The starting design is an antibody Fv, a pair of heavy and light variable domains, with no dependable predicted position on its target, the KilA-N domain of putative KilA-N domain-containing protein L33 from Acanthamoeba polyphaga mimivirus.

Target sequence: RYTKCQYCDIYIIIDNENGYINITSLCSIISKKIGKEKTFKQWKKNKTSKEQVEEMAKLEKISEKKLFIDICSGPKKMQGKYIHPGLVTLVVHWISPEFAAKVSLWIEEW

Starting design: VH: QVQLQESGPGLVKPSQTLSLTCSFSGFSVYTYGFAIGWIRQPSGKGLEWLAHIASKDKKYYNPSLKSRLTISKDTSKNQVSLKITSVTAADTAVYFCARVQKLARYIDSWGQGTLVTVSS VL: DIQMTQSTSSLSASVGDRVTITCRASQSISNRLNWYQQKPGKAVKLLIYWASNLESGVPSRFSGSGSGTDYTLTISSLQQEDFATYFCQQLSRGRITFGQGTKLEIK

Predicted structure:
Amino acid sequence: RYTKCQYCDIYIIIDNENGYINITSLCSIISKKIGKEKTFKQWKKNKTSKEQVEEMAKLEKISEKKLFIDICSGPKKMQGKYIHPGLVTLVVHWISPEFAAKVSLWIEEW
Amino acid sequence: QVQLQESGPGLVKPSQTLSLTCSFSGFSVYTYGFAIGWIRQPSGKGLEWLAHIASKDKKYYNPSLKSRLTISKDTSKNQVSLKITSVTAADTAVYFCARVQKLARYIDSWGQGTLVTVSS
Amino acid sequence: DIQMTQSTSSLSASVGDRVTITCRASQSISNRLNWYQQKPGKAVKLLIYWASNLESGVPSRFSGSGSGTDYTLTISSLQQEDFATYFCQQLSRGRITFGQGTKLEIK
């Protein structure tokens, strides 16, 4: 069900059923590397982030709720919040512009 | 369980259009992050990627063959089709359907292949 | 486009041998290199993804290494079932290219 990909010094976990990315895990990995705790929950509270979510939902022609999936069962390592890939670079940029460039090349190049 | 099955004509005459269909199960064409496409292998030769199509109808073609290739999908039938126009003997090959995991950039599933022979 | 080169088209080896197959990219691919095994009459199988990650169900005698432009697939102790053709592959800008293949034959 899940694909784990390593890019540079980070791991990305993909849910193969929908293509969404485990942002809980990604935020945790990047937070440890920069020495600052930054979480998806914190990102989502920002006014700019709410506007970005609204625009992504409009462009994808789906409701905002469908941009996110909570996985609370199965292997603990795979649990967390999974988000639409289009939002991932926005979240990572907020955490660290350095890692945002790396992740953007990985996701956006395709 | 992901399954891919090729369907093709077996024999095609030169100058005609070769049509191939891939039927798949165990996932949806709408699943974000995957693409379905075609790879061929002429007898005794290596693998040559032809085209693939992603969930948002984004199409990618091998540049050397692009003018002859058309890839499309039928969402109601879980099928992806490839057409190759103006075929010659050089198009004789085994044709594989394949699923690409876009972010991981590898092919995670292959069909068993179908032989197409171009002969008068 | 990125060209993938497997300079050895065939290789003879005996059961128990350590075998190394090489693949070179025309420019750096940042470890985005995959290895596949093809046997006659069988579906092609993914062995290694992202240069060094073993696909589920692949025996641990298979390993991958390399970086930049130069990559290798290693079989630490060759088994009878490992005689096959091996391809390297990359994907960039939505386009896929394969190496020419290396056929591993019984000596």

Every structure here is modelled, and every effect on binding is computed rather than measured. Numbering is sequential along each chain, and binder residues are marked heavy or light. Each step is compared with the running best, initially the starting design.

What does heavy L103F do in CDR-H3? It puts an aromatic ring in place of a leucine with no assignable contacts.

Result: The ranking hardly moves, and the starting design stays. The placement remains uncertain, so a phenyl ring alone seems insufficient to anchor the loop.

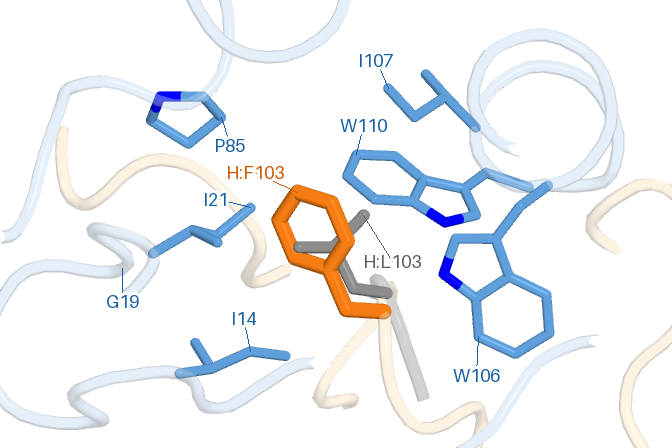
Heavy L103F, with the old side chain in gray, the new in orange, and target residues, including I14, I21 and W106, in blue. Dashes in these pictures mark polar contacts in a single prediction; some don't hold up in repeat predictions, and the text doesn't count them.

How does CDR-L3 take light G94L, which adds a branched side chain to a glycine with no known partner?

Result: The design ranks lower and still lacks a settled position. The loop may need glycine's flexibility, though no contacts confirm this.

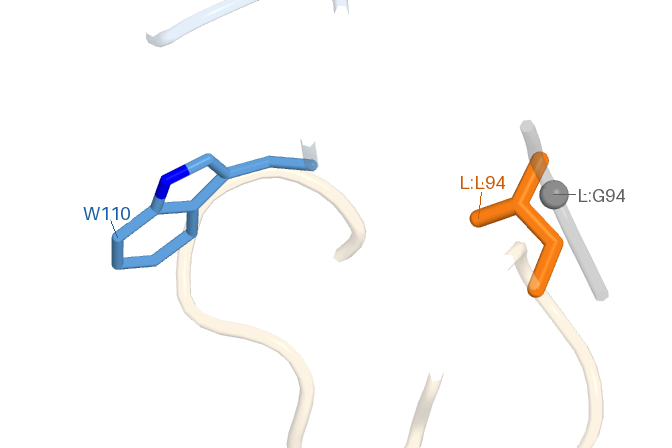
Light G94L, shown with target W110.

What if heavy A104Y replaces a small CDR-H3 alanine, also without defined contacts, with a large ring?

Result: It ranks lower. Crowding is conceivable, but the binder's location is too uncertain to establish a cause.

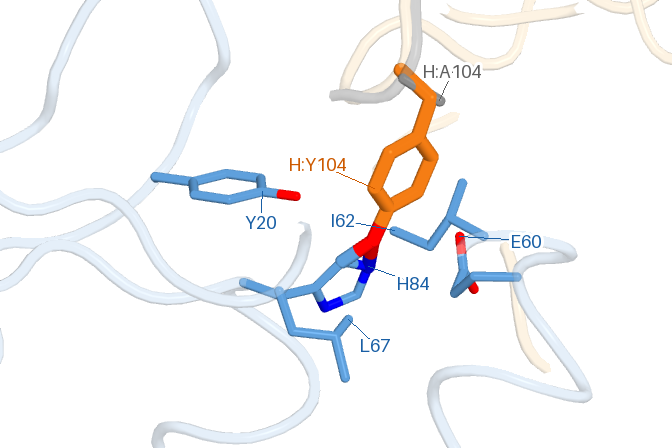
Heavy A104Y, with the old binder overlaid on the new pose, near target Y20, E60 and H84.

Does light R93G matter? It strips a long, positive side chain, whose partners are unknown, from CDR-L3.

Result: The design ranks about the same and remains unplaced. The arginine stays, although it appears to contribute little at this stage.

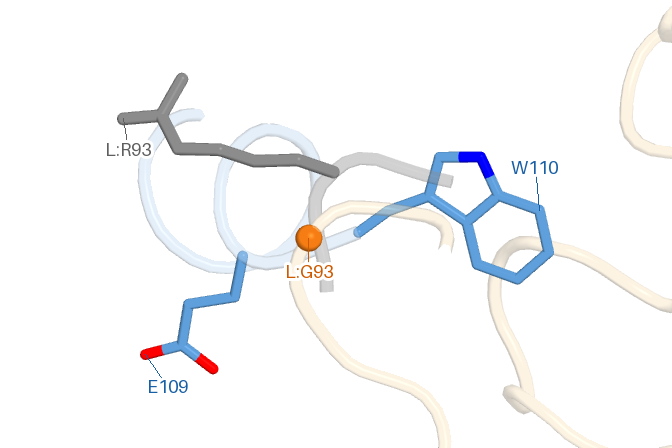
Light R93G, shown with target E109 and W110.

What follows from heavy Y32L, which trades a CDR-H1 tyrosine with no established contacts for an aliphatic side chain?

Result: This one ranks lower. With no reliable interface, the cost could lie in losing either the ring or its hydroxyl.

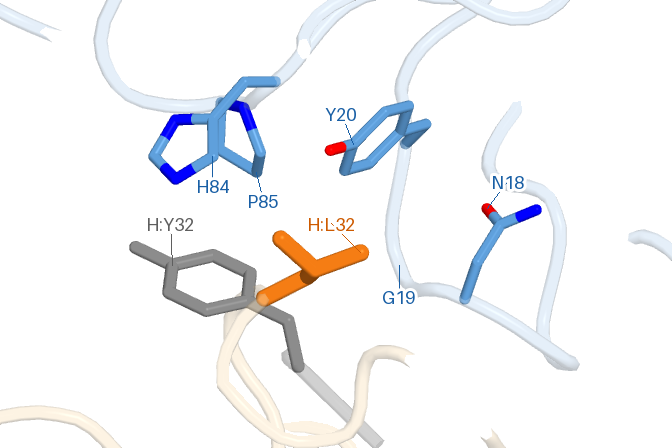
Heavy Y32L near target N18, Y20, H84 and P85.

What about heavy T31L together with heavy K102F? Two polar residues in CDR-H1 and CDR-H3, neither with a clear partner, become hydrophobic.

Result: The pair ranks about level with the running best and is not kept. This extra nonpolar surface does not settle the binder onto a site.

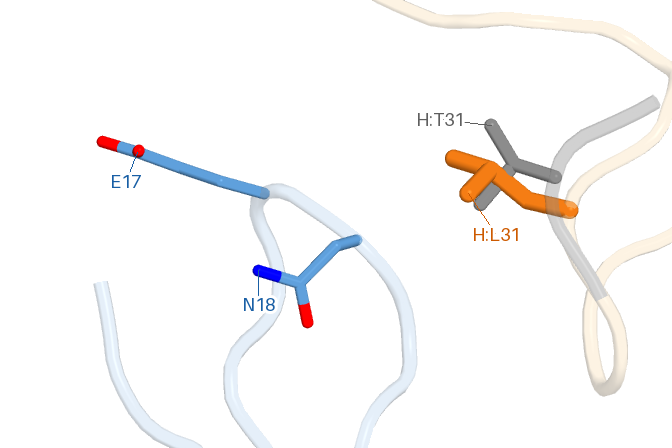
Heavy T31L, with the old binder overlaid on the new pose, beside target E17 and N18.

How does heavy Y32F fare, removing only the hydroxyl from that same unplaced tyrosine?

Result: The rank is essentially unchanged, the position stays uncertain, and tyrosine remains. Since phenylalanine is tolerated where leucine ranks lower, the ring probably matters more than the hydroxyl.

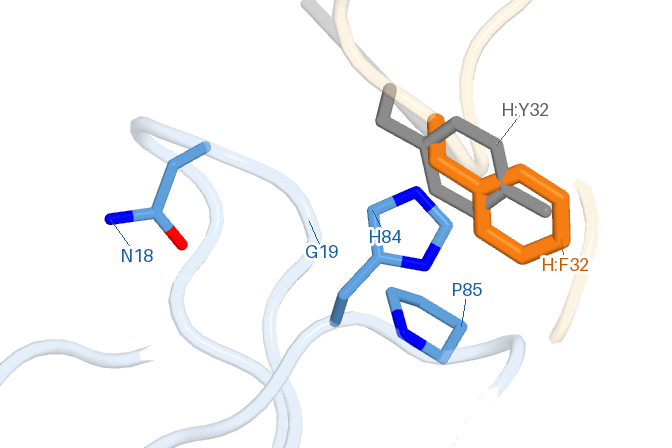
Heavy Y32F near target N18, G19, H84 and P85.

What happens with light G94K, which gives the CDR-L3 glycine, still without defined contacts, a flexible, charged side chain?

Result: The design ranks lower, again with no trustworthy placement. Both a hydrophobic and a charged replacement lose ground, suggesting that glycine's small size or backbone freedom is what counts.

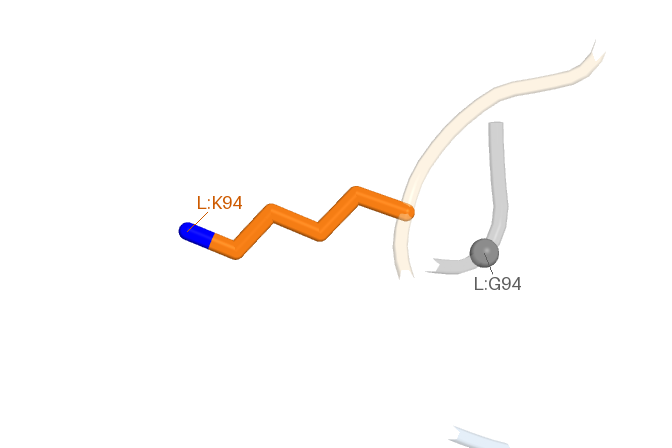
Light G94K, with the old binder overlaid on the new pose and no target residue near enough to draw.

What comes of heavy L103W with heavy D108L? Neither original CDR-H3 residue has assignable contacts; one gives way to a broad indole, the other loses its negative charge.

Result: The pair ranks higher and becomes the running best. An interface emerges, with heavy W103 against target I14, I21, W106 and I107, and heavy L108 against target N16. The indole plausibly covers this hydrophobic patch more fully than leucine or phenylalanine, but the changes arrive together, so neither can take sole credit.

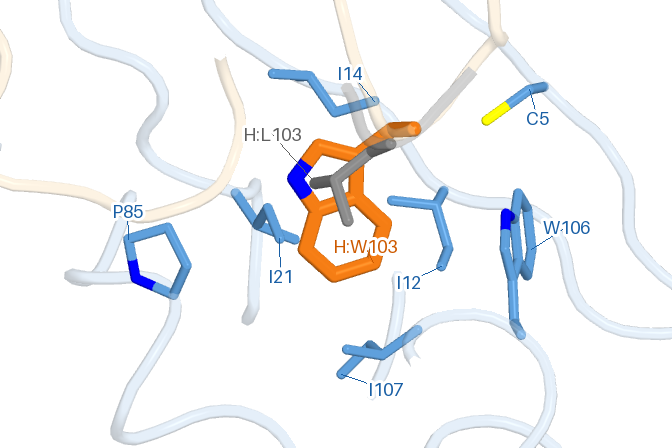
Heavy L103W among target residues including I14, I21, W106 and I107.

What if two aromatics change, through heavy W103Y and light Y49W? The heavy tryptophan lies on that hydrophobic patch, while the light framework tyrosine touches target T3 and hydrogen-bonds to the backbone of target K4.

Result: The design ranks lower and loses its defined position, so both changes are dropped. A smaller, more polar ring may suit the patch poorly, or the bond to target K4 may be missed; this step cannot separate the two.

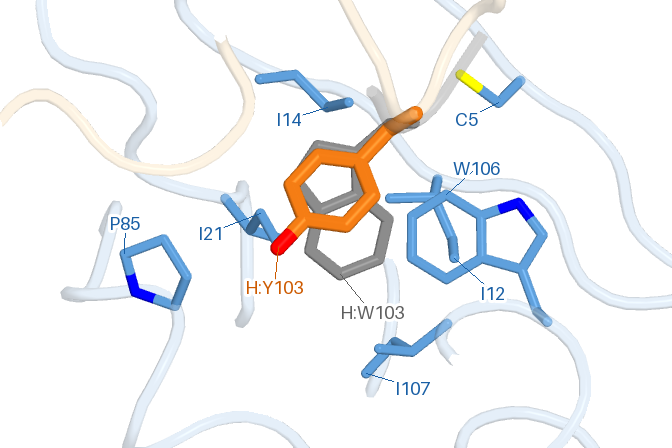
Heavy W103Y among target residues including I12, I14, I21 and W106.

How does heavy Q101F play out, given that this CDR-H3 glutamine hydrogen-bonds to target N16?

Result: It ranks lower, and the placement again becomes unreliable. Phenylalanine cannot reproduce an amide's hydrogen bonds and adds bulk, either of which could explain the drop. Glutamine stays.

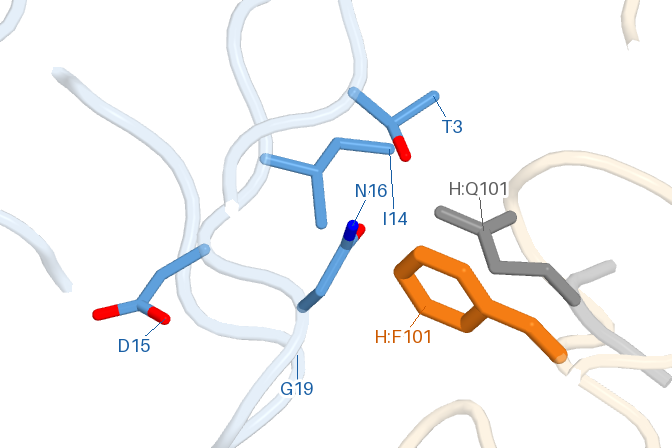
Heavy Q101F near target T3, I14 and N16.

Next door, heavy K102 rests against target W110. What does heavy K102L do?

Result: The design ranks far higher and is the new running best. Heavy L102 keeps the packing and adds a hydrogen bond from its backbone to target W110. Heavy Y32 now also meets target W110, and heavy F34 meets target I14. Meanwhile, heavy R105 loses its packing and hydrogen bond with target E109, and light W50 its bond to the backbone of target Q6. Leucine likely suits the indole because it offers nonpolar surface without a charge that needs water. The earlier phenylalanine here came with another change in an unplaced binder, so it is no direct comparison.

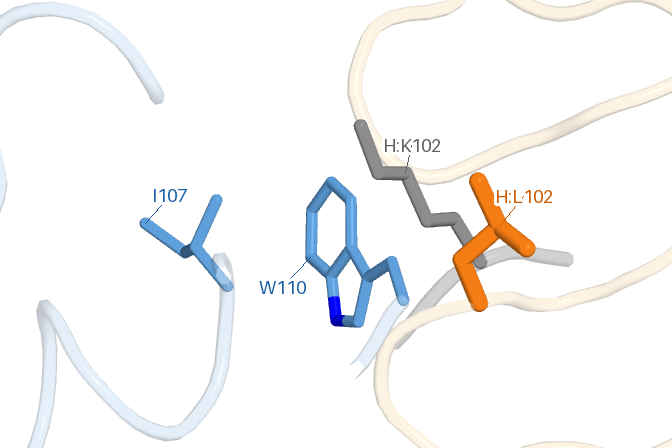
Heavy K102L, shown with target I107 and W110.

In CDR-H1, heavy Y30 leans on target H84. Where does heavy Y30L leave the design?

Result: It ranks slightly higher, and the change is carried forward. The leucine makes no consistent target contact. Heavy R105 regains its packing against target E109, while heavy S28 loses a backbone hydrogen bond with target E17. A small shift in seating is possible, but the contacts do not clearly explain the gain.

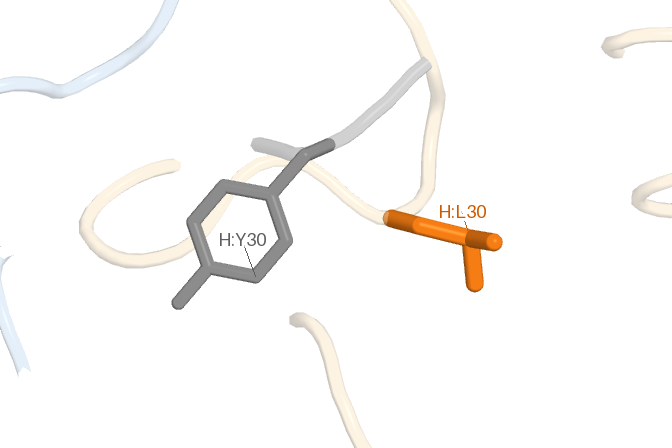
Heavy Y30L, with the old binder overlaid on the new pose and no target residue within drawing range.

What about heavy L102M, which puts an unbranched side chain where leucine touches target W110 and bonds to it through the backbone?

Result: The two rank about equally, and leucine stays. Methionine preserves both interactions, heavy S28 recovers its bond with target E17, and heavy Y32 reaches target I107. Either medium-sized nonpolar side chain appears to serve.

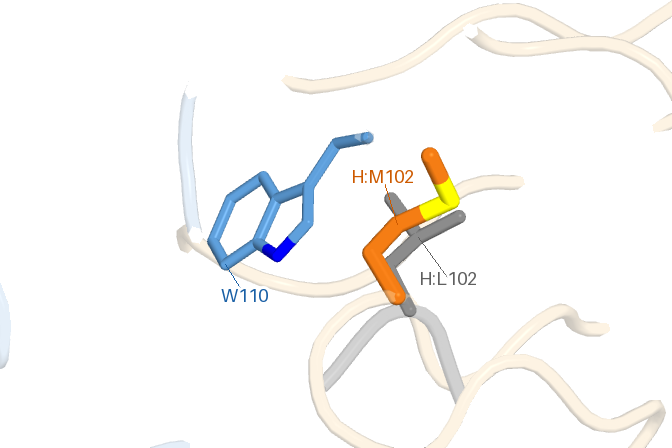
Heavy L102M beside target W110.

Heavy Y106 in CDR-H3 both presses against target T3 and hydrogen-bonds to it. What is the effect of heavy Y106Q?

Result: There is little difference in rank, and tyrosine is retained. Glutamine only grazes target T3, and packing is lost between heavy Q101 and target T3, heavy A104 and target C5, and light W50 and target Q6. However, heavy Y32 meets target I107, and heavy R105 touches target W110 and bonds to the backbone of target W106. These gains may offset the losses.

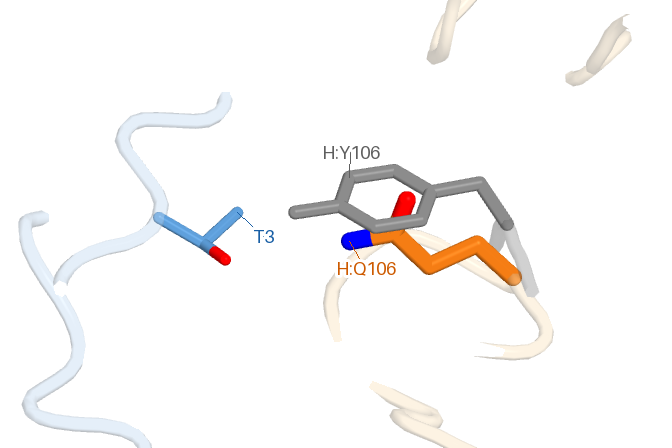
Heavy Y106Q beside target T3.

The best design overall carries heavy Y30L, K102L, L103W and D108L. It ranks far higher than the start, and its interface is predicted with moderate confidence.

Final design: VH: QVQLQESGPGLVKPSQTLSLTCSFSGFSVLTYGFAIGWIRQPSGKGLEWLAHIASKDKKYYNPSLKSRLTISKDTSKNQVSLKITSVTAADTAVYFCARVQLWARYILSWGQGTLVTVSS VL: DIQMTQSTSSLSASVGDRVTITCRASQSISNRLNWYQQKPGKAVKLLIYWASNLESGVPSRFSGSGSGTDYTLTISSLQQEDFATYFCQQLSRGRITFGQGTKLEIK

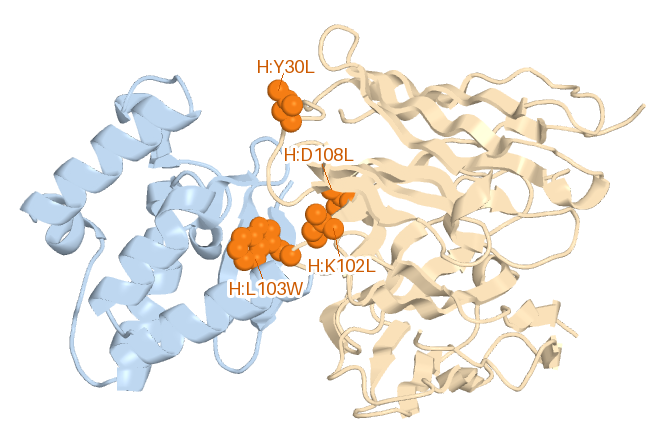
The whole final complex, with the target in pale blue, the binder in pale orange, and side chains that differ from the start as orange spheres.

What, then, does this target want? The predictions favor a hydrophobic center in CDR-H3: tryptophan at heavy 103 against target I12, I14, I21, W106, I107 and W110, and leucine or methionine rather than lysine at heavy 102 against target W110. Target N16 takes hydrogen bonds from heavy Q101 and R99 and packing from heavy L108, whose contribution is never separated from the tryptophan's.

Around this center, the models favor an aromatic ring at heavy 32, which ends up against target P85 and W110, and glycine at light 94, whose backbone bonds with that of target W110. Heavy R105 and light R32 form salt bridges with target E109, as heavy K56 does with target E60, though no step tests them directly. Heavy 106 accepts tyrosine or glutamine, and heavy 30 needs no ring.

The predictions argue against phenylalanine at heavy 101 and against pairing heavy W103Y with light Y49W. On the weaker evidence of unplaced designs, they also disfavor leucine at heavy 32, tyrosine at heavy 104 and large side chains at light 94.